The target is the flagellar protein FliT from Chloroflexota.

Target sequence: MTDLGTLRQHQLLTRLLGLARRQGEALRQDRLDEFLALMDLREQIITELVAIERESPPANVLPLPTIKPTGADPDVRAALRGLVRSILEQDDANEQALRAQMGAVRDAVVQLDRGAVAGRGYAATLARPQAGSAVDRQC

Starting minibinder sequence: EEEEDDDDESEETKKKKKKLKAKLKMLEGLYELNFHQPMEYAAAAFGDGAAYKKYAKRFKRLKKKLKQ

Predicted complex (target, then binder):
């Protein structure tokens, strides 16, 4: 029964999932500095997870999420895998949210630039074929 | 084509653009950190100590750059 190590892993992964969810909330509230600070807290948790791996029996050789047979029963291992999946799903959602916000900011800059360019009356350029831009923008 | 595109911009527009570009830089940095931290975690969780050290070092370097 390596229950103490497995229990600690469960606690750390649960905290990591909570931090990932708080990062999503920080993005929705435009608190980018909070998003960054939460990454620091996640680093501390990752460091503790590494320490647990080093204290384990030489199973370090094969740290697959699977097998360490555990003194823990299979239900505990399934819960750990579920936590990892949930963290990865939340991190993917956060990645998509970051990408969406980057796109929105880029568009806002383009709109400001187009306002300035439109004021210069550069209509002749619009007559050339839009061989790739129709894919990118509706013209 | 005139070269005076920026000269015709209002001060408000220049200020707004500067803020947006700074925000974009921050978002790009966070995106890169958010992309790399799962690699660091996976390497740590699976006992690949060399990969973990590499990703942890890269993550710290990116974080320092972003805070500057």
């Amino acid at each position: 029964m390596t229950d103490l190590g497995t229990l600690r892993q469960h606690q750390l992964l649960t905290r990591l999932l909570g931090l990932a969810r708080r990062q999503g909330e920080a993005l929705r509230q435009d608190r980018l500095d909070e998003f960054l600070a939460l990454m620091d807290l996640r680093e501390q948790i990752i460091t503790e997870l590494v320490a647990i791996e080093r204290e384990s029996p030489p199973a370090n050789v094969l740290p697959l999420p699977t097998i360490k047979p555990t003194g823990a029963d299979p239900d505990v291992r399934a819960a750990l895998r579920g936590l990892v999946r949930s963290i990865l799903e939340q991190d993917d959602a956060n990645e998509q949210a970051l990408r969406a916000q980057m796109g929105a900011v880029r568009d806002a800059v383009v709109q400001l630039d187009r306002g300035a360019v439109a004021g210069r009356g550069y209509a002749a350029t619009l007559a050339r074929p839009q061989a790739g831009s129709a894919v990118d923008r509706q013209c | 084509e005139e070269e005076e595109d920026d000269d015709d911009e209002s001060e408000e527009t220049k200020k707004k653009k500067k803020k947006l570009k700074a925000k974009l830089k921050m978002l790009e940095g966070l995106y890169e950190l958010n992309f790399h931290q799962p690699m660091e975690y996976a390497a740590a969780a699976f006992g690949d100590g060399a990969a973990y050290k590499k990703y942890a070092k890269r993550f710290k370097r990116l974080k320092k750059k972003l805070k500057q």

All structures and binding effects described here are computed, not measured.

The first variant, F46G, is predicted to be neutral relative to the starting design, which serves as the reference. F46, on the binder's first helix, has no consistent partner on FliT, and the glycine only grazes target V61 and L62. The ring seems to contribute little, and the reference stays as it is.

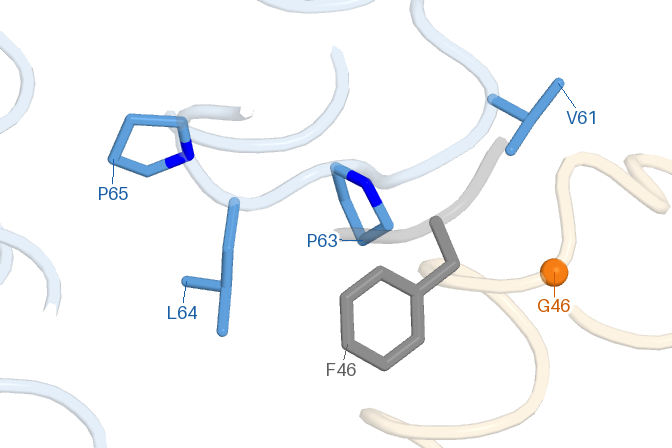
F46G with target V61, P63, L64 and P65, showing the old side chain in gray, the new residue in orange and the target's residues in blue. In every panel, a dashed line is a polar contact in that particular model; some don't hold up in repeat predictions, and the text doesn't count them.

D5N comes out neither ahead nor behind in the prediction. It removes a negative charge near the start of the first helix, where neither the aspartate nor the asparagine holds on to the target.

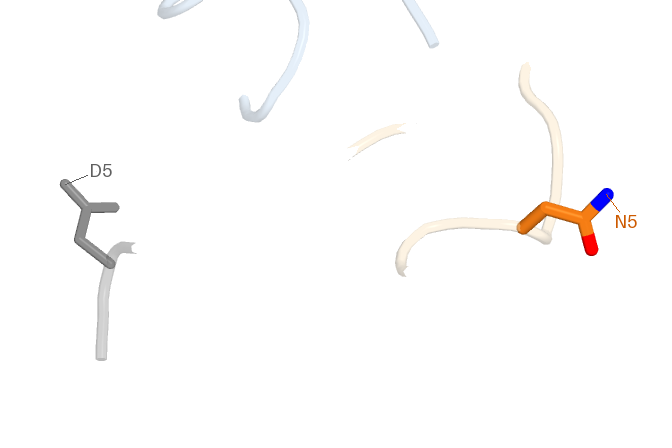
D5N, with the old binder laid onto the new pose and no target residue near enough to draw.

D5E, which keeps the charge and lengthens the side chain, is also predicted to be neutral. The extra methylene still leaves the carboxylate without a lasting contact, and the binder keeps D5.

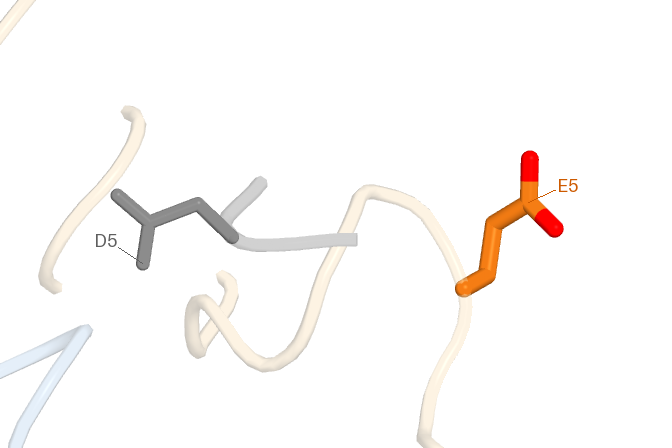
D5E, with the old binder superimposed on the new pose and the target too distant to appear.

With Y31K, Y41L and K67R together, the binder is predicted to bind much more tightly. On the first helix, Y31 hydrogen-bonds to target E95 and R99; the lysine gives up those bonds and lies against target M102 and the like-charged R99. Y41 sits among target L13, L16, I46, L49 and V84, whereas the leucine contacts L16, I46 and I87. On the second helix, R67 keeps the lysine's contact with target L36 but lacks its salt bridge to D40 in this model. Binder Q37 also gains a hydrogen bond to target E43.

Leucine may suit that aliphatic pocket better than a bulky ring with a hydroxyl, but the effects of these mutations cannot be separated. All three are carried forward as the new reference.

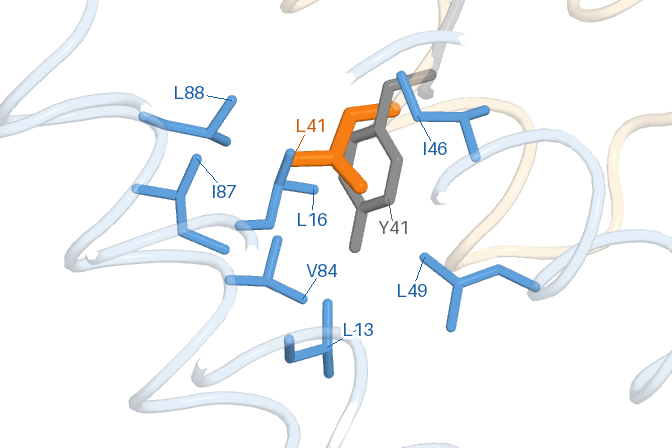
Y41L among target L13, L16, I46, L49, V84, I87 and L88.

Q37W is predicted to be strongly deleterious. This first-helix glutamine hydrogen-bonds to target R42, E43 and the backbone of M39. Tryptophan rests against target L16, M39, R42 and I46 but makes none of those bonds, which suggests that added hydrophobic surface cannot replace the amide's polar network.

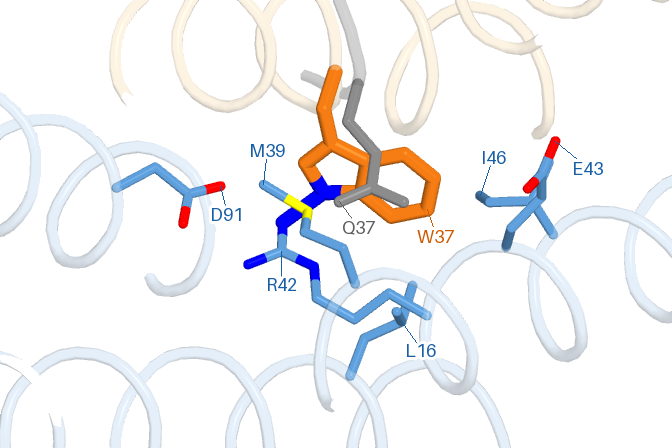
Q37W with target L16, M39, R42, E43, I46 and D91.

K17W leaves predicted binding about where it was. The lysine, earlier in the same helix, touches target L112 and forms a salt bridge with D113, while the indole spreads over V109, L112 and D113. Extra packing may offset the lost ion pair, and the mutation is not kept.

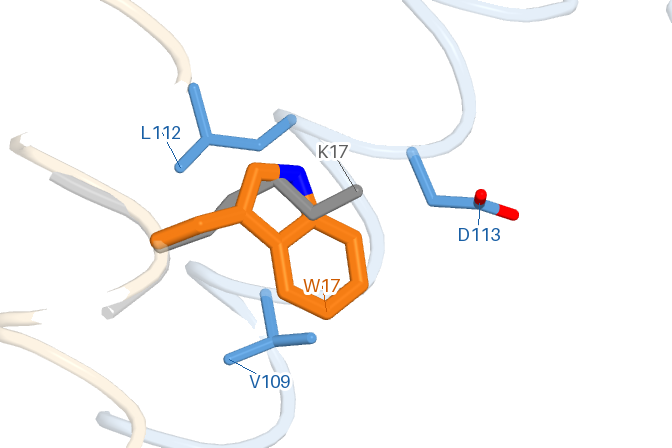
K17W against target V109, L112 and D113.

With E40P, the modelled interface deteriorates. Binder E40 sits near the like-charged target E43, and proline removes that pairing while only brushing target I46. However, binder Q37 loses its hydrogen bonds to target E43 and the M39 backbone, and binder L41 leaves target I46. Proline, lacking a backbone NH, may distort this stretch of the first helix.

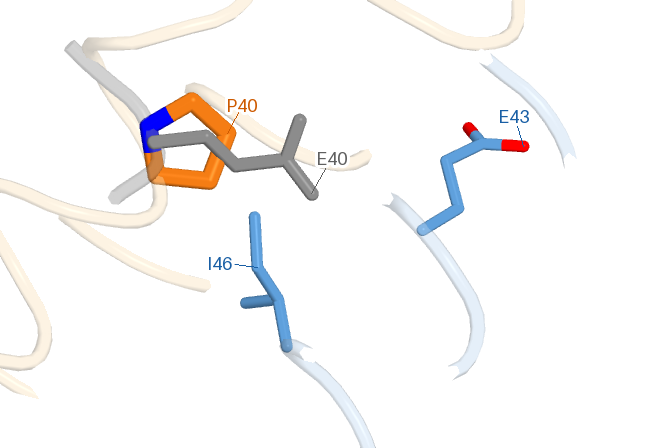
E40P beside target E43 and I46.

Q37R comes out far behind in the prediction. Arginine preserves the bond to the backbone of target M39, but loses those to R42 and E43 and places a positive charge next to R42. Taken with the tryptophan result, this points to a site that favors a modestly sized, neutral group able to both donate and accept hydrogen bonds.

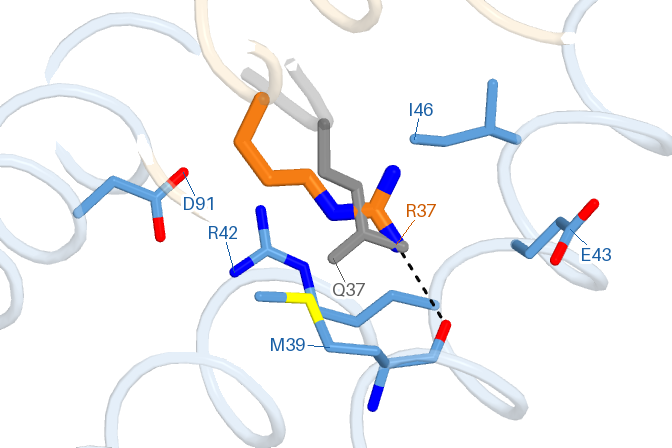
Q37R with target M39, R42, E43, I46 and D91.

Combining L20V, L27F and L41E is predicted to destabilize the complex severely. In the reference, these first-helix leucines all meet the target: L20 at V105, A108 and V109, L27 at L32, Q101 and M102, and L41 at L16, I46 and I87. The variant cannot be placed reliably on FliT, so there are no new contacts to interpret. A carboxylate in a hydrophobic pocket is a plausible cause, though either of the other changes could contribute.

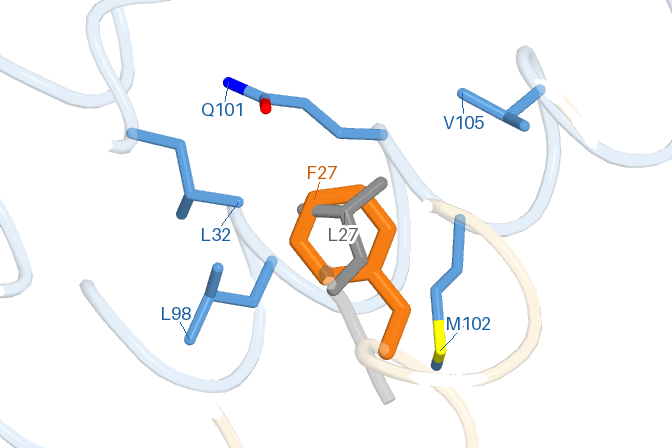
L27F with target L32, L98, Q101, M102 and V105.

The L30F variant is predicted to bind much more weakly. Binder L30, on the first helix, nestles against target L32, F35 and L36; phenylalanine keeps these partners and reaches L98 as well. The contacts alone do not explain the loss, although the rigid ring may be too large for the space.

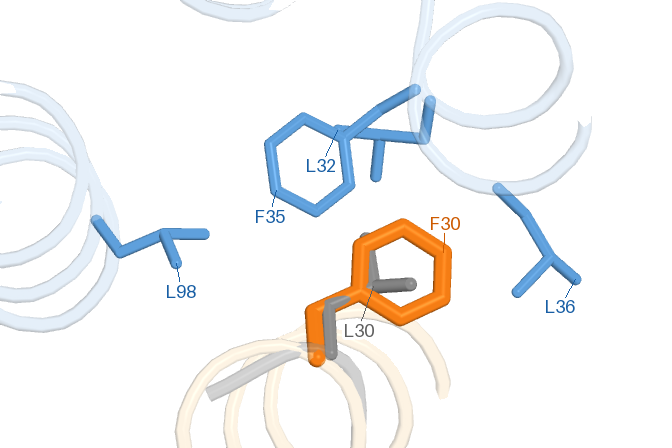
L30F among target L32, F35, L36 and L98.

K17H, L20I and N34Y together come out behind in the prediction. Histidine stays against target L112 and D113 but forfeits the salt bridge, while binder K21 picks one up with D113. Isoleucine keeps the leucine's partners. Binder N34 touches target F35 and L98 and bonds to the backbone of D91; the tyrosine leaves L98 and hydrogen-bonds to target R42, D91 and N94. That richer network does not yield a better prediction, and no single mutation can be blamed.

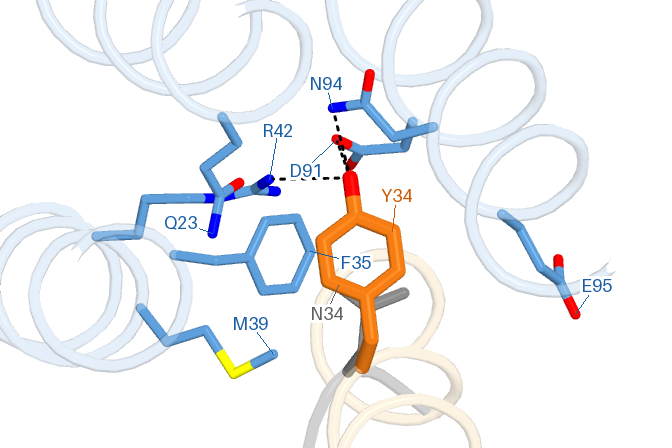
N34Y with target Q23, F35, M39, R42, D91, N94 and E95.

The modelled interface deteriorates sharply with D5K, K31R and L33Q. In the current reference, binder D5 touches target R120, a contact the lysine lacks. R31 gains a salt bridge to target E95 but remains near the positive R99, and Q33 puts a polar amide where leucine lay against target M39. The binder also loses the E28 salt bridge to target R106 and the Q37 bond to target E43. These losses, or poorer hydrophobic cover for M39, may outweigh the new ion pair.

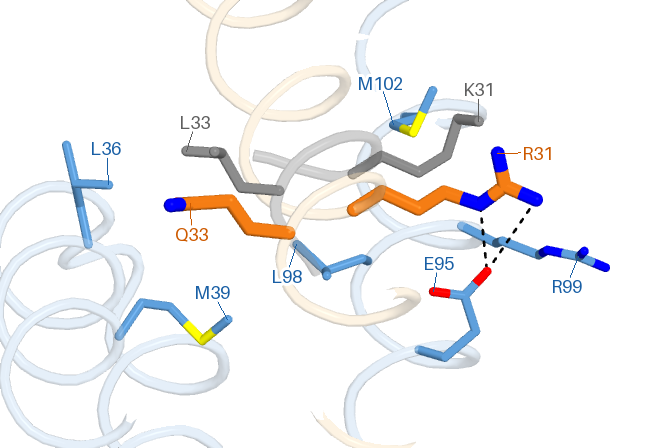
K31R and L33Q with target L36, M39, E95, L98, R99 and M102.

The charge reversal E40K is predicted to be deleterious. It turns the like-charge pairing with target E43 into a salt bridge, yet binder Q37 again loses its bonds to target E43 and the M39 backbone. As with proline, the cost may lie in disturbing that neighboring glutamine.

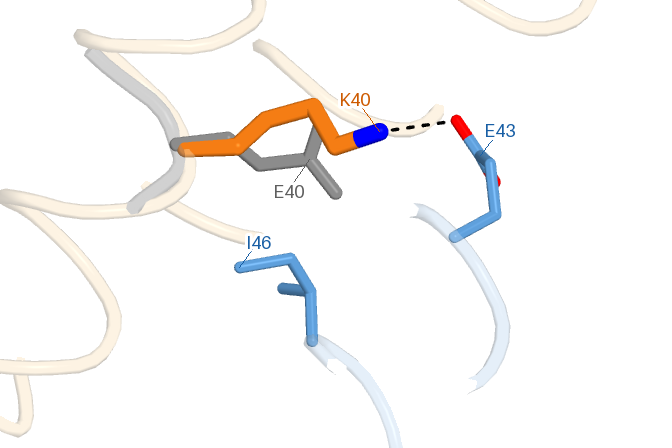
E40K beside target E43 and I46.

With P38L, the modelled interface improves. The proline contacts target D91, and leucine keeps that contact while extending to L88. Nearby, binder K31, Q37 and L41 gain contacts with target L98, I46 and L88, respectively. A larger hydrophobic side chain and a more regular first helix could both help the binder settle. This variant becomes the reference.

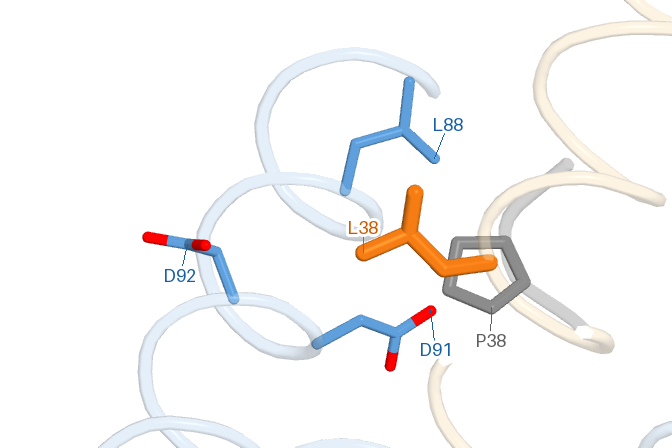
P38L with target L88, D91 and D92.

E28I, A42N and A44L, all on the first helix, are jointly predicted to be neutral. Isoleucine touches target M102 as the glutamate does, asparagine makes less contact with target L88 than alanine, and L44 reaches target V50 and L62 where alanine only skims V50. Small gains and losses may cancel, and the reference is unchanged.

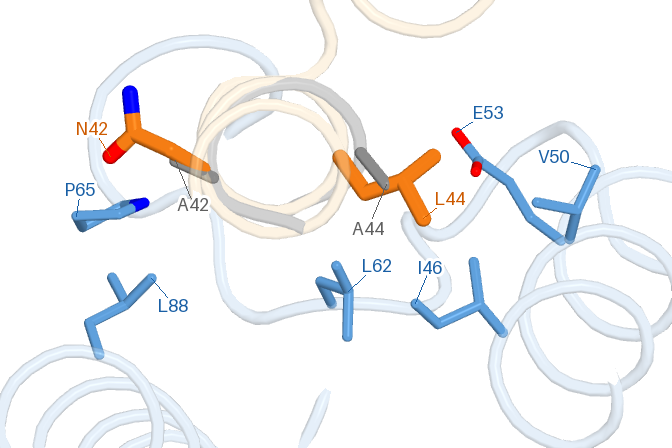
A44L and A42N with target I46, V50, E53, L62, P65 and L88.

E40M comes out level with the reference in the prediction. Methionine removes the negative charge near target E43 but has only a glancing contact with I46. Binder Q37 loses its bond to target E43 while keeping the one to the M39 backbone. That surviving bond may distinguish methionine from proline and lysine, although those were tried before P38L was present.

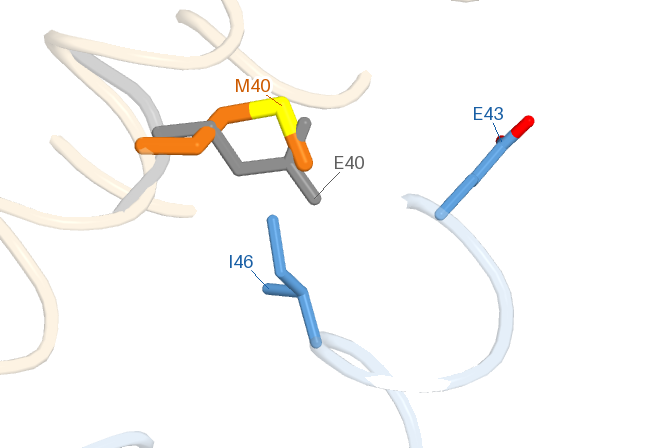
E40M beside target E43 and I46.

Predicted binding is essentially unchanged by E40L, G49E and R67K. L40 finds no stable partner, and binder Q37 again releases target E43 but retains the M39 backbone. On the second helix, E49 forms a salt bridge to target R54 where glycine had no regular contact, and K67 matches arginine in touching target L36 and pairing with D40. None of these mutations is carried forward.

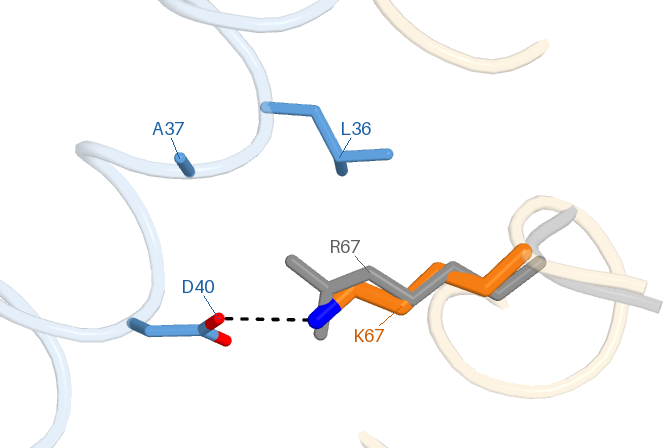
R67K with target L36, A37 and D40.

G49D on its own is predicted to be neutral. Aspartate also forms a salt bridge to target R54, while binder L24 loses contact with target V105. The ion pair seems to add little, perhaps because water competes well for both charges.

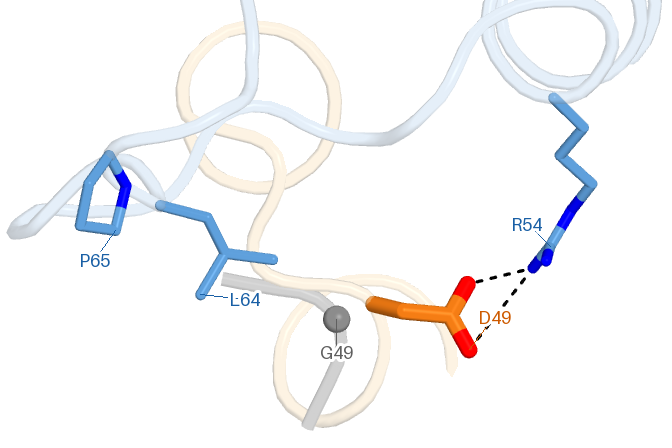
G49D with target R54, L64 and P65.

The best design overall is therefore the reference carrying Y31K, P38L, Y41L and K67R. It is predicted to bind much more tightly than the starting design, and its interface is modelled with confidence.

Final sequence: EEEEDDDDESEETKKKKKKLKAKLKMLEGLKELNFHQLMELAAAAFGDGAAYKKYAKRFKRLKKKLRQ

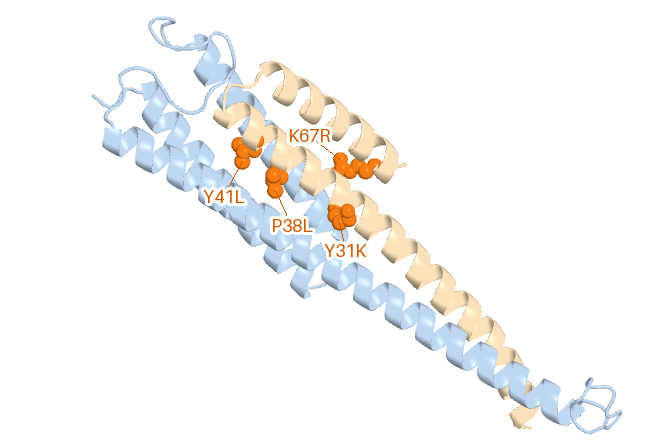
The final complex, with the target in pale blue, the binder in pale orange and the side chains that differ from the start as orange spheres.

Against FliT, the predictions favor a long helix with a leucine-rich face. Binder L20, L24 and L27 cover the target stretch from Q101 to V109, L30 fits against target L32, F35 and L36, and L33 covers target M39. Binder L38 and L41 extend this face to target L16, I87 and L88. Single mutations support leucine over phenylalanine at position 30 and over proline at 38, while the evidence at 20, 27, 33 and 41 comes only from combined changes.

Among the polar residues, the clearest predicted preference is for glutamine at binder position 37, bonded to target R42, E43 and the M39 backbone. The best design also keeps N34 bonded to the backbone of target D91, and places positive side chains opposite target acids: K17 at D113, K23 at D30, and K63 and R67 at D40.

The predictions argue against tryptophan or arginine at binder position 37, phenylalanine at 30, proline or lysine at 40 and, less certainly, a charge at 41. Positions 5, 17, 46 and 49 tolerate the single changes tried without benefiting from them. Overall, they favor well-fitted aliphatic side chains and a well-seated binder Q37 over added aromatic bulk or extra salt bridges.